User: How can a nanobody grip a surface that mixes oily and aromatic side chains with polar, charged ones? The target is an IS30 family transposase from Rhizobiaceae.

Target: MIPLDYRISQRPDFIGDRSQFGHWEGDLLIARRELGDTNVTSLVERKSRYTVMIKNRSRHSRPIIDKIIDAFSPLPAFARQSFTFDRGTEFRGFRALEDGIGARSWFCDPNSPWQKGAVENTNKRIRRFMPGDTDLSNVAQQQLVDLAHHLNSLPRKCLGYKTPAEVFMAHLRECG

Starting nanobody: EVQLVESGGGLVQAGGSLRLSCVASGISISGNILAWYRQPPGNERDWVATISSGGTKYADSVKGRFTVSRDNAKNTLYLQMNSLEPEDTATYYCWDLYNWIWGQGTLVTVSS

Computed backbone of the complex, before any changes:
């Protein structure tokens, strides 16, 4: 059961309108059941649309959360303020994010994908390259990095035709 | 096996100079957004300088003293640090934004 104070209804409005930097949306890209447990965490920074992708060999929460901690711990705190997830069991380890890197977790209402619109949009782009029948065990982490690089280097209309990488780095330079 | 490895740190007197190197392996730095960050003792990492296809940018605290450059043939990022001050004491990290990878850092100590 997700505690009441971690539910998205308690998330400050400024996170919801994407006006502040350092707030991420997270989701898992899961292969069909017969293809095993390998999955990919997709993480999208809401203001810049910057995308990070992490391969997981299991759906257990602790390894998944530990990899998020490892990827984000070197960043300054203002760049990793919160993560919004669905209520999947793979994110039950969310308290470890708070303990490890000080990041607050927020959990969407059931069946409410619009509450994570940035990562849902990015997942559609990812699925063009890795359709649902992809055997993710055969996708190396470096291939995910290369795909994220491609997505992060594309000019976006919603960013005034700047790329996610340009916008993300501009905010990192400003110290929050 | 993608790696960034910083070197060139050390102890230097105030007013001195150091040149830091960050050698990349397993990736090309050409056309990437690369940055230097520093972490003073007991503090968070602070941005120092960025190099991209659009040029270079510097934190106000280092403008005129530090110069970031890259040598694509050697796959190496540099930070030339002149007129060092005790406040520049920190561990210096290179960062490759697109590959989402940090180096392990090189310590710079500036004594008065």
């Amino acid at each position: 059961m997700i505690p009441l104070d971690y539910r998205i209804s308690q998330r400050p409005d400024f996170i919801g309108d994407r006006s502040q930097f350092g707030h991420w949306e997270g989701d898992l890209l899961i292969a069909r059941r017969e293809l095993g447990d390998t999955n990919v965490t997709s993480l999208v920074e809401r203001k810049s649309r910057y995308t990070v992708m992490i391969k997981n060999r299991s759906r257990h929460s602790r390894p998944i959360i530990d990899k998020i901690i490892d990827a984000f711990s070197p960043l300054p705190a203002f760049a990793r303020q919160s993560f919004t997830f669905d209520r999947g069991t793979e994110f039950r380890g969310f308290r470890a994010l708070e303990d490890g890197i000080g990041a607050r977790s927020w959990f969407c209402d059931p069946n409410s994908p619009w509450q994570k619109g940035a990562v849902e949009n990015t997942n559609k782009r990812i699925r063009r390259f890795m359709p649902g029948d992809t055997d993710l065990s055969n996708v190396a982490q470096q291939q995910l990095v290369d795909l994220a690089h491609h997505l992060n280097s594309l000019p976006r209309k919603c960013l005034g035709y700047k790329t996610p990488a340009e916008v993300f780095m501009a905010h990192l330079r400003e110290c929050g | 096996e993608v790696q960034l490895v910083e070197s060139g740190g050390g102890l230097v007197q105030a007013g001195g100079s150091l040149r830091l190197s960050c050698v990349a392996s397993g990736i090309s730095i050409s056309g990437n957004i690369l940055a230097w960050y520093r972490q003073p003792p007991g503090n968070e990492r602070d941005w120092v300088a960025t190099i991209s296809s659009g040029g270079t940018k510097y934190a106000d605290s280092v403008k005129g003293r530090f110069t970031v450059s890259r040598d694509n043939a050697k796959n190496t990022l540099y930070l030339q640090m002149n007129s060092l001050e005790p406040e520049d004491t920190a561990t210096y990290y290179c960062w490759d934004l697109y590959n989402w990878i940090w180096g392990q850092g090189t310590l710079v100590t500036v004594s008065s």

Advisor: It has to cover the oily parts while giving any polar groups it buries a partner. Every structure and outcome here is computed, not measured. Numbering is sequential along each chain, with no antibody scheme, and mutations always belong to the binder.

User: I'm tempted to drop p.Leu97Ile/p.Tyr98Ser, both in CDR3. Would I miss a better binder?

Advisor: No, predicted binding is about the same. Ile97 keeps the backbone hydrogen bond to target Tyr50, but packs only against Met169, where leucine also reached Tyr50, Ala165 and Phe168. Ser98 keeps target His149 and loses Asn152 and Ala165. Those lost contacts seem dispensable, and the start remains the working design.

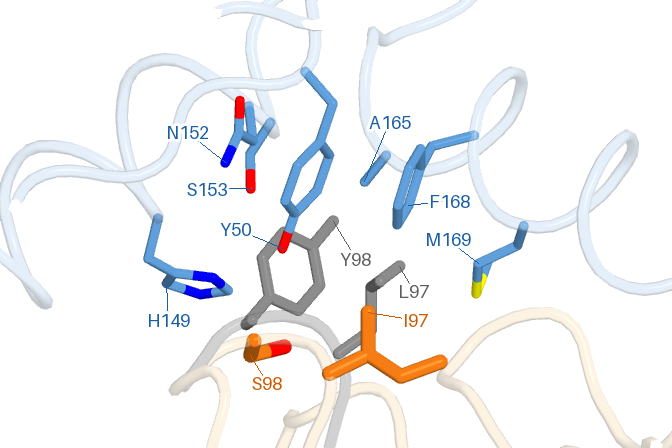
Mutations p.Leu97Ile/p.Tyr98Ser near target Tyr50, His149 and Met169, with old side chains gray, new ones orange and target residues blue. Throughout, dashed lines are the polar contacts of just the one model drawn; the description keeps to bonds found in a majority of the models.

User: Is p.Asn32Asp/p.Tyr98Asn harmful or helpful?

Advisor: Helpful, the predictions say. In CDR1, Asn32 had no stable partner, whereas Asp32 hydrogen-bonds to target His149, which Asn98 also touches. A carboxylate is a good acceptor for histidine, though neither mutation is tested alone. This becomes the working design.

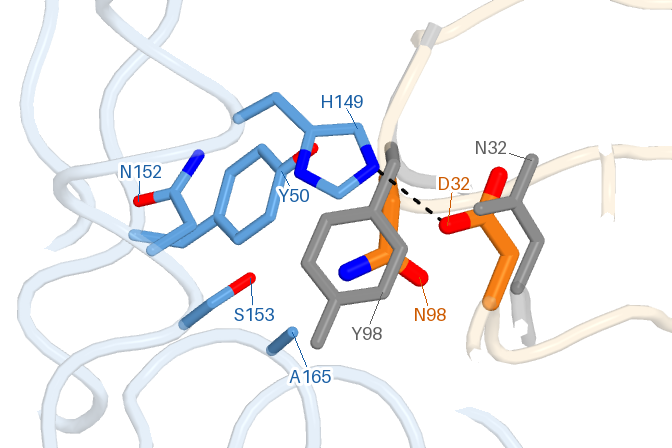
Mutations p.Asn32Asp/p.Tyr98Asn near target His149 and Asn152.

User: Would p.Leu97Val hold the target more firmly?

Advisor: Yes, in the model. Valine keeps the backbone bond to target Tyr50 and the packing on Met169, shedding leucine's other contacts. Binder Trp95 now reaches target Phe168, so the smaller side chain may let its neighbors settle. We carry it forward.

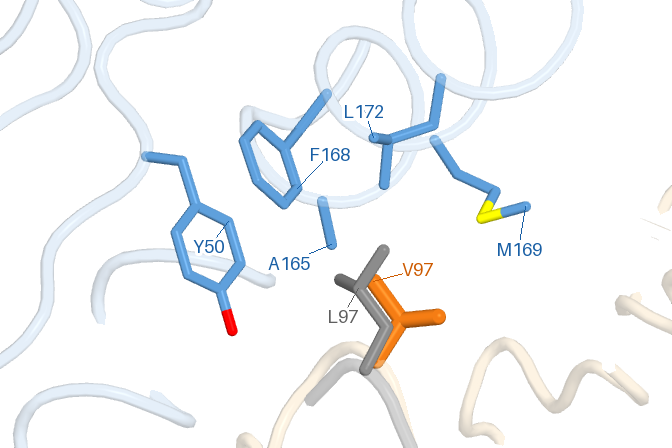
Mutation p.Leu97Val near target Tyr50, Phe168 and Met169.

User: If we introduce p.Lys57Gln/p.Asn98Tyr/p.Asn99Pro, should we expect improvement?

Advisor: No, expect a steep decline, with no reliable docked structure. Previously, Lys57 in CDR2 lay against target Arg173 despite their like charges, Asn98 bonded to Ser153, and Asn99 touched His149. Proline may distort CDR3, but the three effects can't be separated.

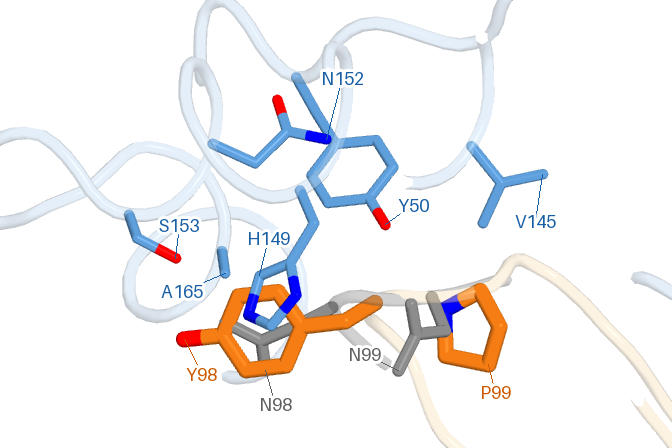
Mutations p.Asn98Tyr/p.Asn99Pro near target His149 and Ser153.

User: Does p.Ile27Asp/p.Asp32Leu/p.Trp95Pro weaken the interaction?

Advisor: Yes, predicted binding falls sharply, and the placement is again uncertain. Ile27 only grazed target Gln142, but Asp32 bonded to His149 and Trp95 covered Leu75, Phe168 and Leu172. Leucine cannot make that bond, and proline may disturb the base of CDR3.

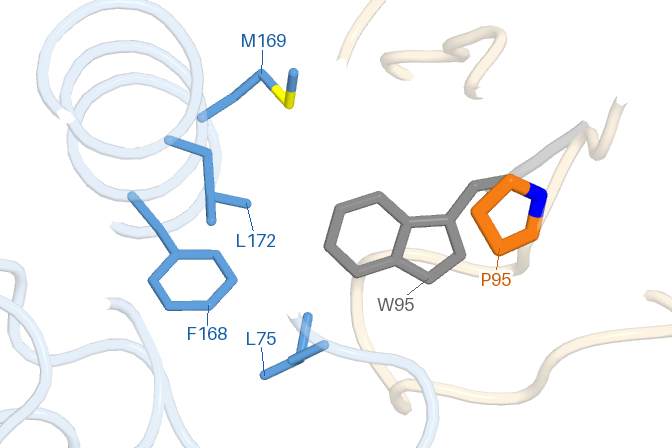
Mutation p.Trp95Pro, overlaid on the earlier pose, near target Leu75, Phe168 and Leu172.

User: Would I miss a better binder by dropping p.Asp32Asn/p.Ile33Met?

Advisor: No, it is predicted to bind far worse. Asn32 loses target His149, and Met33 keeps only Met169, where isoleucine also touched Ala165 and Glu166. Binder Ala35, Tyr37 and Trp47 come off Met169 too, and new hydrogen bonds from CDR3 apparently don't compensate.

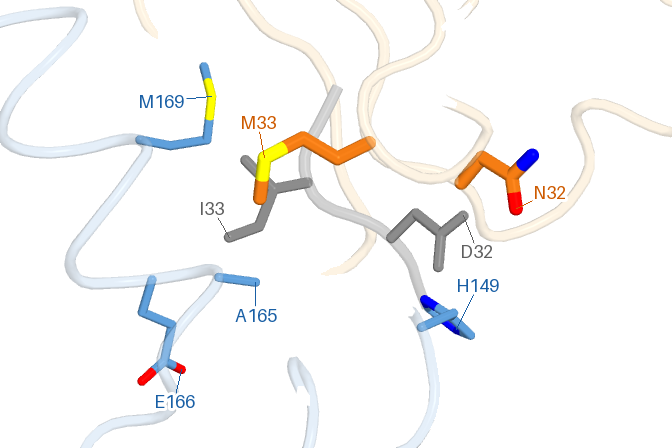
Mutations p.Asp32Asn/p.Ile33Met near target His149, Glu166 and Met169.

User: Does p.Asn99Leu help or harm?

Advisor: It does considerable harm in the model. Leucine touches target His149 as asparagine did, but binder Glu44 loses its hold on target Pro76 and Ala77. An oily group may suit this polar edge poorly, though the local contacts don't explain so large a drop.

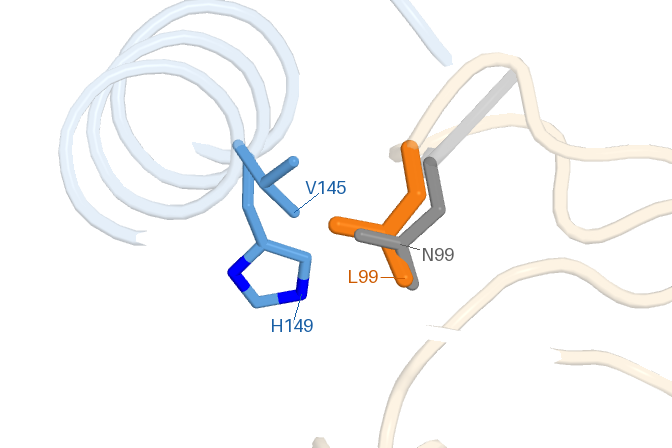
Mutation p.Asn99Leu near target Val145 and His149.

User: Would the grip be firmer with p.Asp32Gly/p.Thr50Tyr?

Advisor: No, the predicted grip is much looser. In CDR2, threonine merely brushed target Met169 and Arg173, while tyrosine packs against both and bonds to Arg173. However, Gly32 loses His149, and binder Ile33 leaves Ala165 and Glu166. The ring may push CDR1 away, or glycine may loosen it.

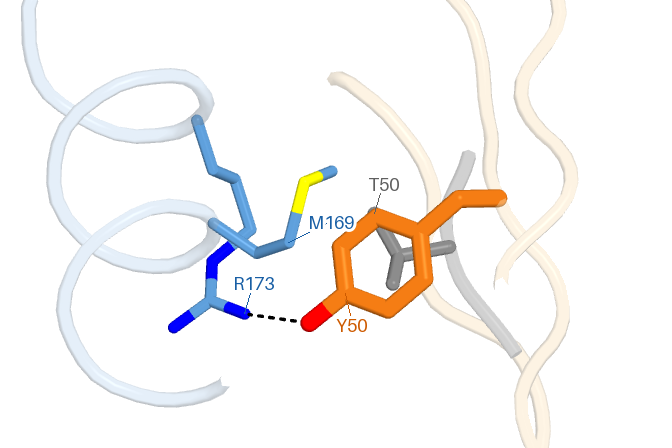
Mutation p.Thr50Tyr near target Met169 and Arg173.

User: Should we expect improvement from p.Thr50Ser/p.Ser52Asp/p.Asn99Arg?

Advisor: Yes, improvement is expected. Ser50 gains a hydrogen bond to target Arg173, and Arg99 forms a salt bridge with Asp146 while still touching His149. Position 52 has no lasting contact either way. The new polar pairs plausibly outweigh some lost packing on Met169, although no mutation is isolated. This is now the working design.

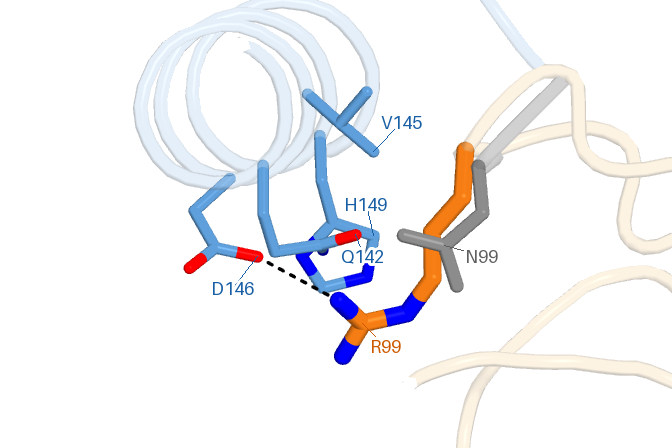
Mutation p.Asn99Arg near target Asp146 and His149.

User: Does p.Asp32Tyr/p.Val97Leu/p.Arg99Glu weaken binding?

Advisor: Yes, as modelled. Tyr32 touches target His149 without the hydrogen bond. Leu97 regains its wider packing, but binder Trp95 loses target Phe168. Glu99 bonds to Gln142, yet puts a negative charge beside Asp146, probably turning attraction into repulsion.

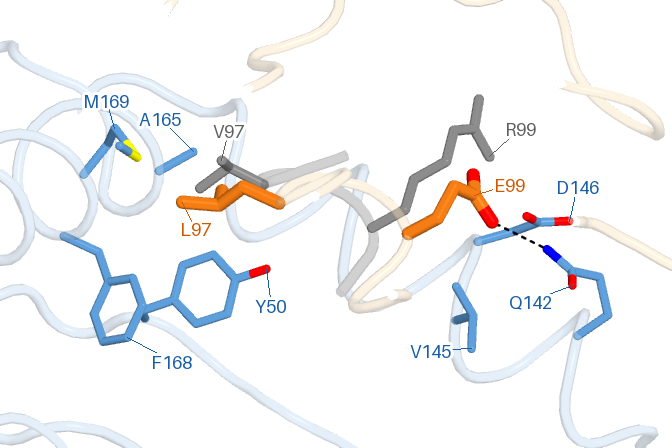
Mutations p.Val97Leu/p.Arg99Glu near target Gln142, Asp146 and Phe168.

User: Would dropping p.Asp32Ser/p.Trp95Tyr/p.Asn98Thr cost me a better binder?

Advisor: No, predicted binding declines. Ser32 loses target His149, and Tyr95 only skims the patch that tryptophan covered. Thr98 touches His149 and Ala165 but lacks asparagine's bonds to Asn152 and Ser153. Binder Arg99 also loses its salt bridge, which suggests these polar contacts support one another.

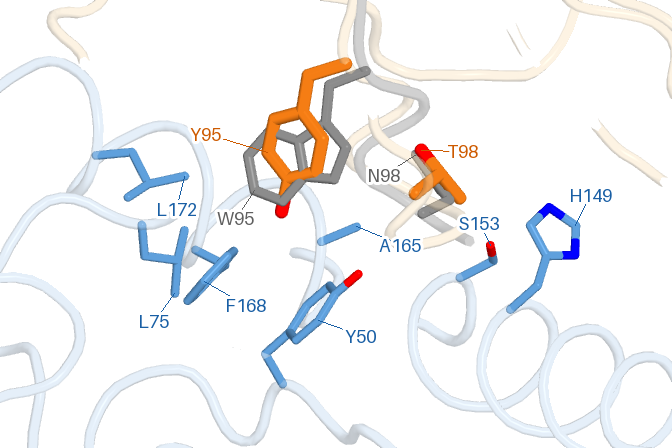
Mutations p.Trp95Tyr/p.Asn98Thr near target Leu75, Ser153 and Phe168.

User: Is p.Ile27Trp/p.Asp32Asn/p.Ala35Met, all in CDR1, harmful or helpful?

Advisor: Harmful, by prediction. Trp27 loses isoleucine's faint contact with target Gln142, and Asn32 loses His149. Met35 packs on Met169 and Leu172, which alanine hardly reached, but binder Trp47 leaves Met169. The added bulk may just displace a neighbor.

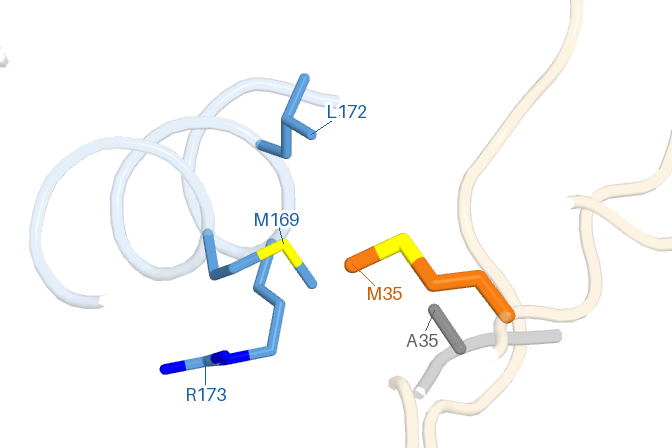
Mutation p.Ala35Met near target Met169 and Leu172.

User: Would p.Ile101Leu hold on more firmly?

Advisor: No, about as firmly in the model. This CDR3 isoleucine only grazed target Val145, and leucine finds no regular partner, so the position probably contributes little. The working design stays.

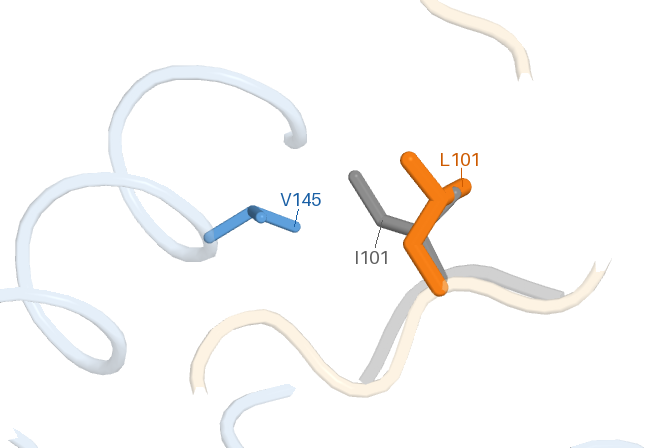
Mutation p.Ile101Leu near target Val145.

User: If we introduce p.Asp32Asn/p.Ser50Thr/p.Asn98Tyr, should the binder improve?

Advisor: No, expect a large decline. Asn32 loses its bond to target His149, and Thr50 its bond to Arg173. Tyr98 packs broadly but gives up the bonds to Asn152 and Ser153, and binder Arg99 parts from Asp146. Packing seems a poor substitute for these polar pairs.

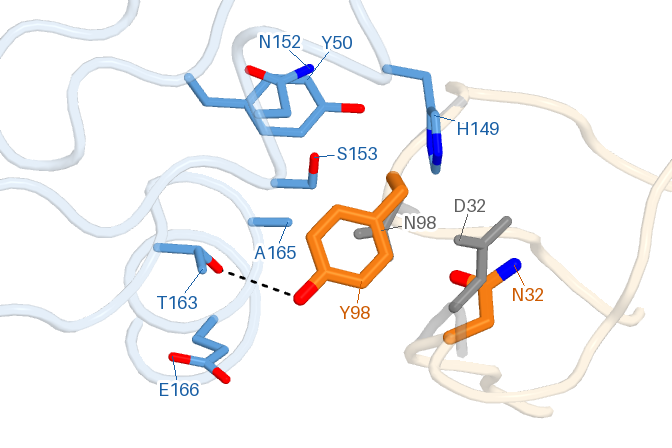
Mutations p.Asp32Asn/p.Asn98Tyr near target His149, Asn152 and Ser153.

User: Does p.Trp95Ser/p.Trp100Phe weaken the interaction?

Advisor: No, predicted binding is essentially unaffected. Ser95 leaves target Leu75, Phe168 and Leu172. Phe100 still packs on target Tyr50, Val52 and Leu75, but loses Trp24, Phe72 and Phe168, and trades a bond to Ala71's backbone for one from its own backbone to Tyr50. The contacts don't explain this tolerance, and the candidate isn't adopted.

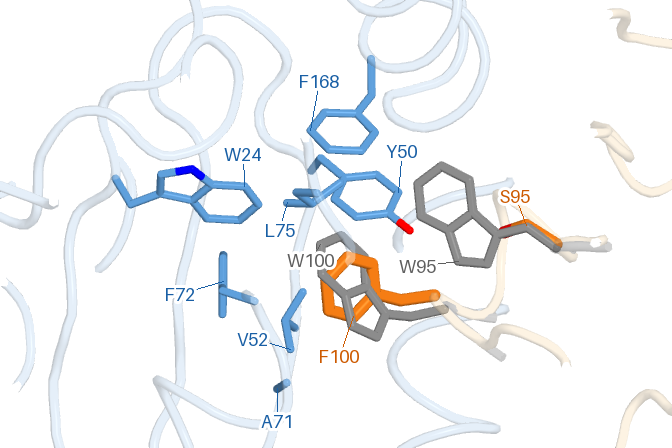
Mutations p.Trp95Ser/p.Trp100Phe near target Trp24, Tyr50, Leu75 and Phe168.

User: Which design comes out best?

Advisor: The one carrying p.Asn32Asp/p.Thr50Ser/p.Ser52Asp/p.Leu97Val/p.Tyr98Asn/p.Asn99Arg. It is predicted to bind far better than the start, with a confidently modelled interface.

Final nanobody: EVQLVESGGGLVQAGGSLRLSCVASGISISGDILAWYRQPPGNERDWVASIDSGGTKYADSVKGRFTVSRDNAKNTLYLQMNSLEPEDTATYYCWDVNRWIWGQGTLVTVSS

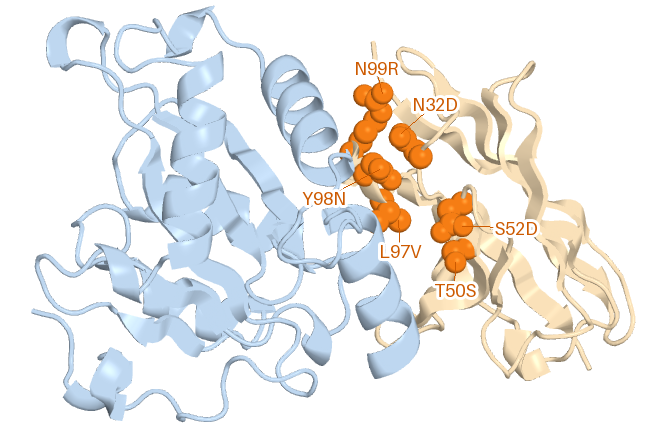
The final complex, with the target pale blue, the binder pale orange and side chains that differ from the start as orange spheres.

User: So what does this target want from a binder?

Advisor: The predictions favor a covered hydrophobic center with matched polar partners around it. Binder position 100 puts an aromatic ring against target Tyr50, Val52 and Leu75. A compact valine at 97 and isoleucine at 33 meet Met169, and 97 also supplies a backbone bond. Trp95 adds cover but appears replaceable, at least alongside Phe100.

At the rim, they favor Asp32 for target His149, Asn98 for Asn152 and Ser153, Arg99 for Asp146, and Ser50 for Arg173. Every candidate that gives up Asp32 fares worse, though each carries other mutations too.

They disfavor leucine at 99 and, less certainly, an acid there, prolines in CDR3 and extra bulk around target Met169. Added packing tends not to pay when it costs a hydrogen bond or salt bridge.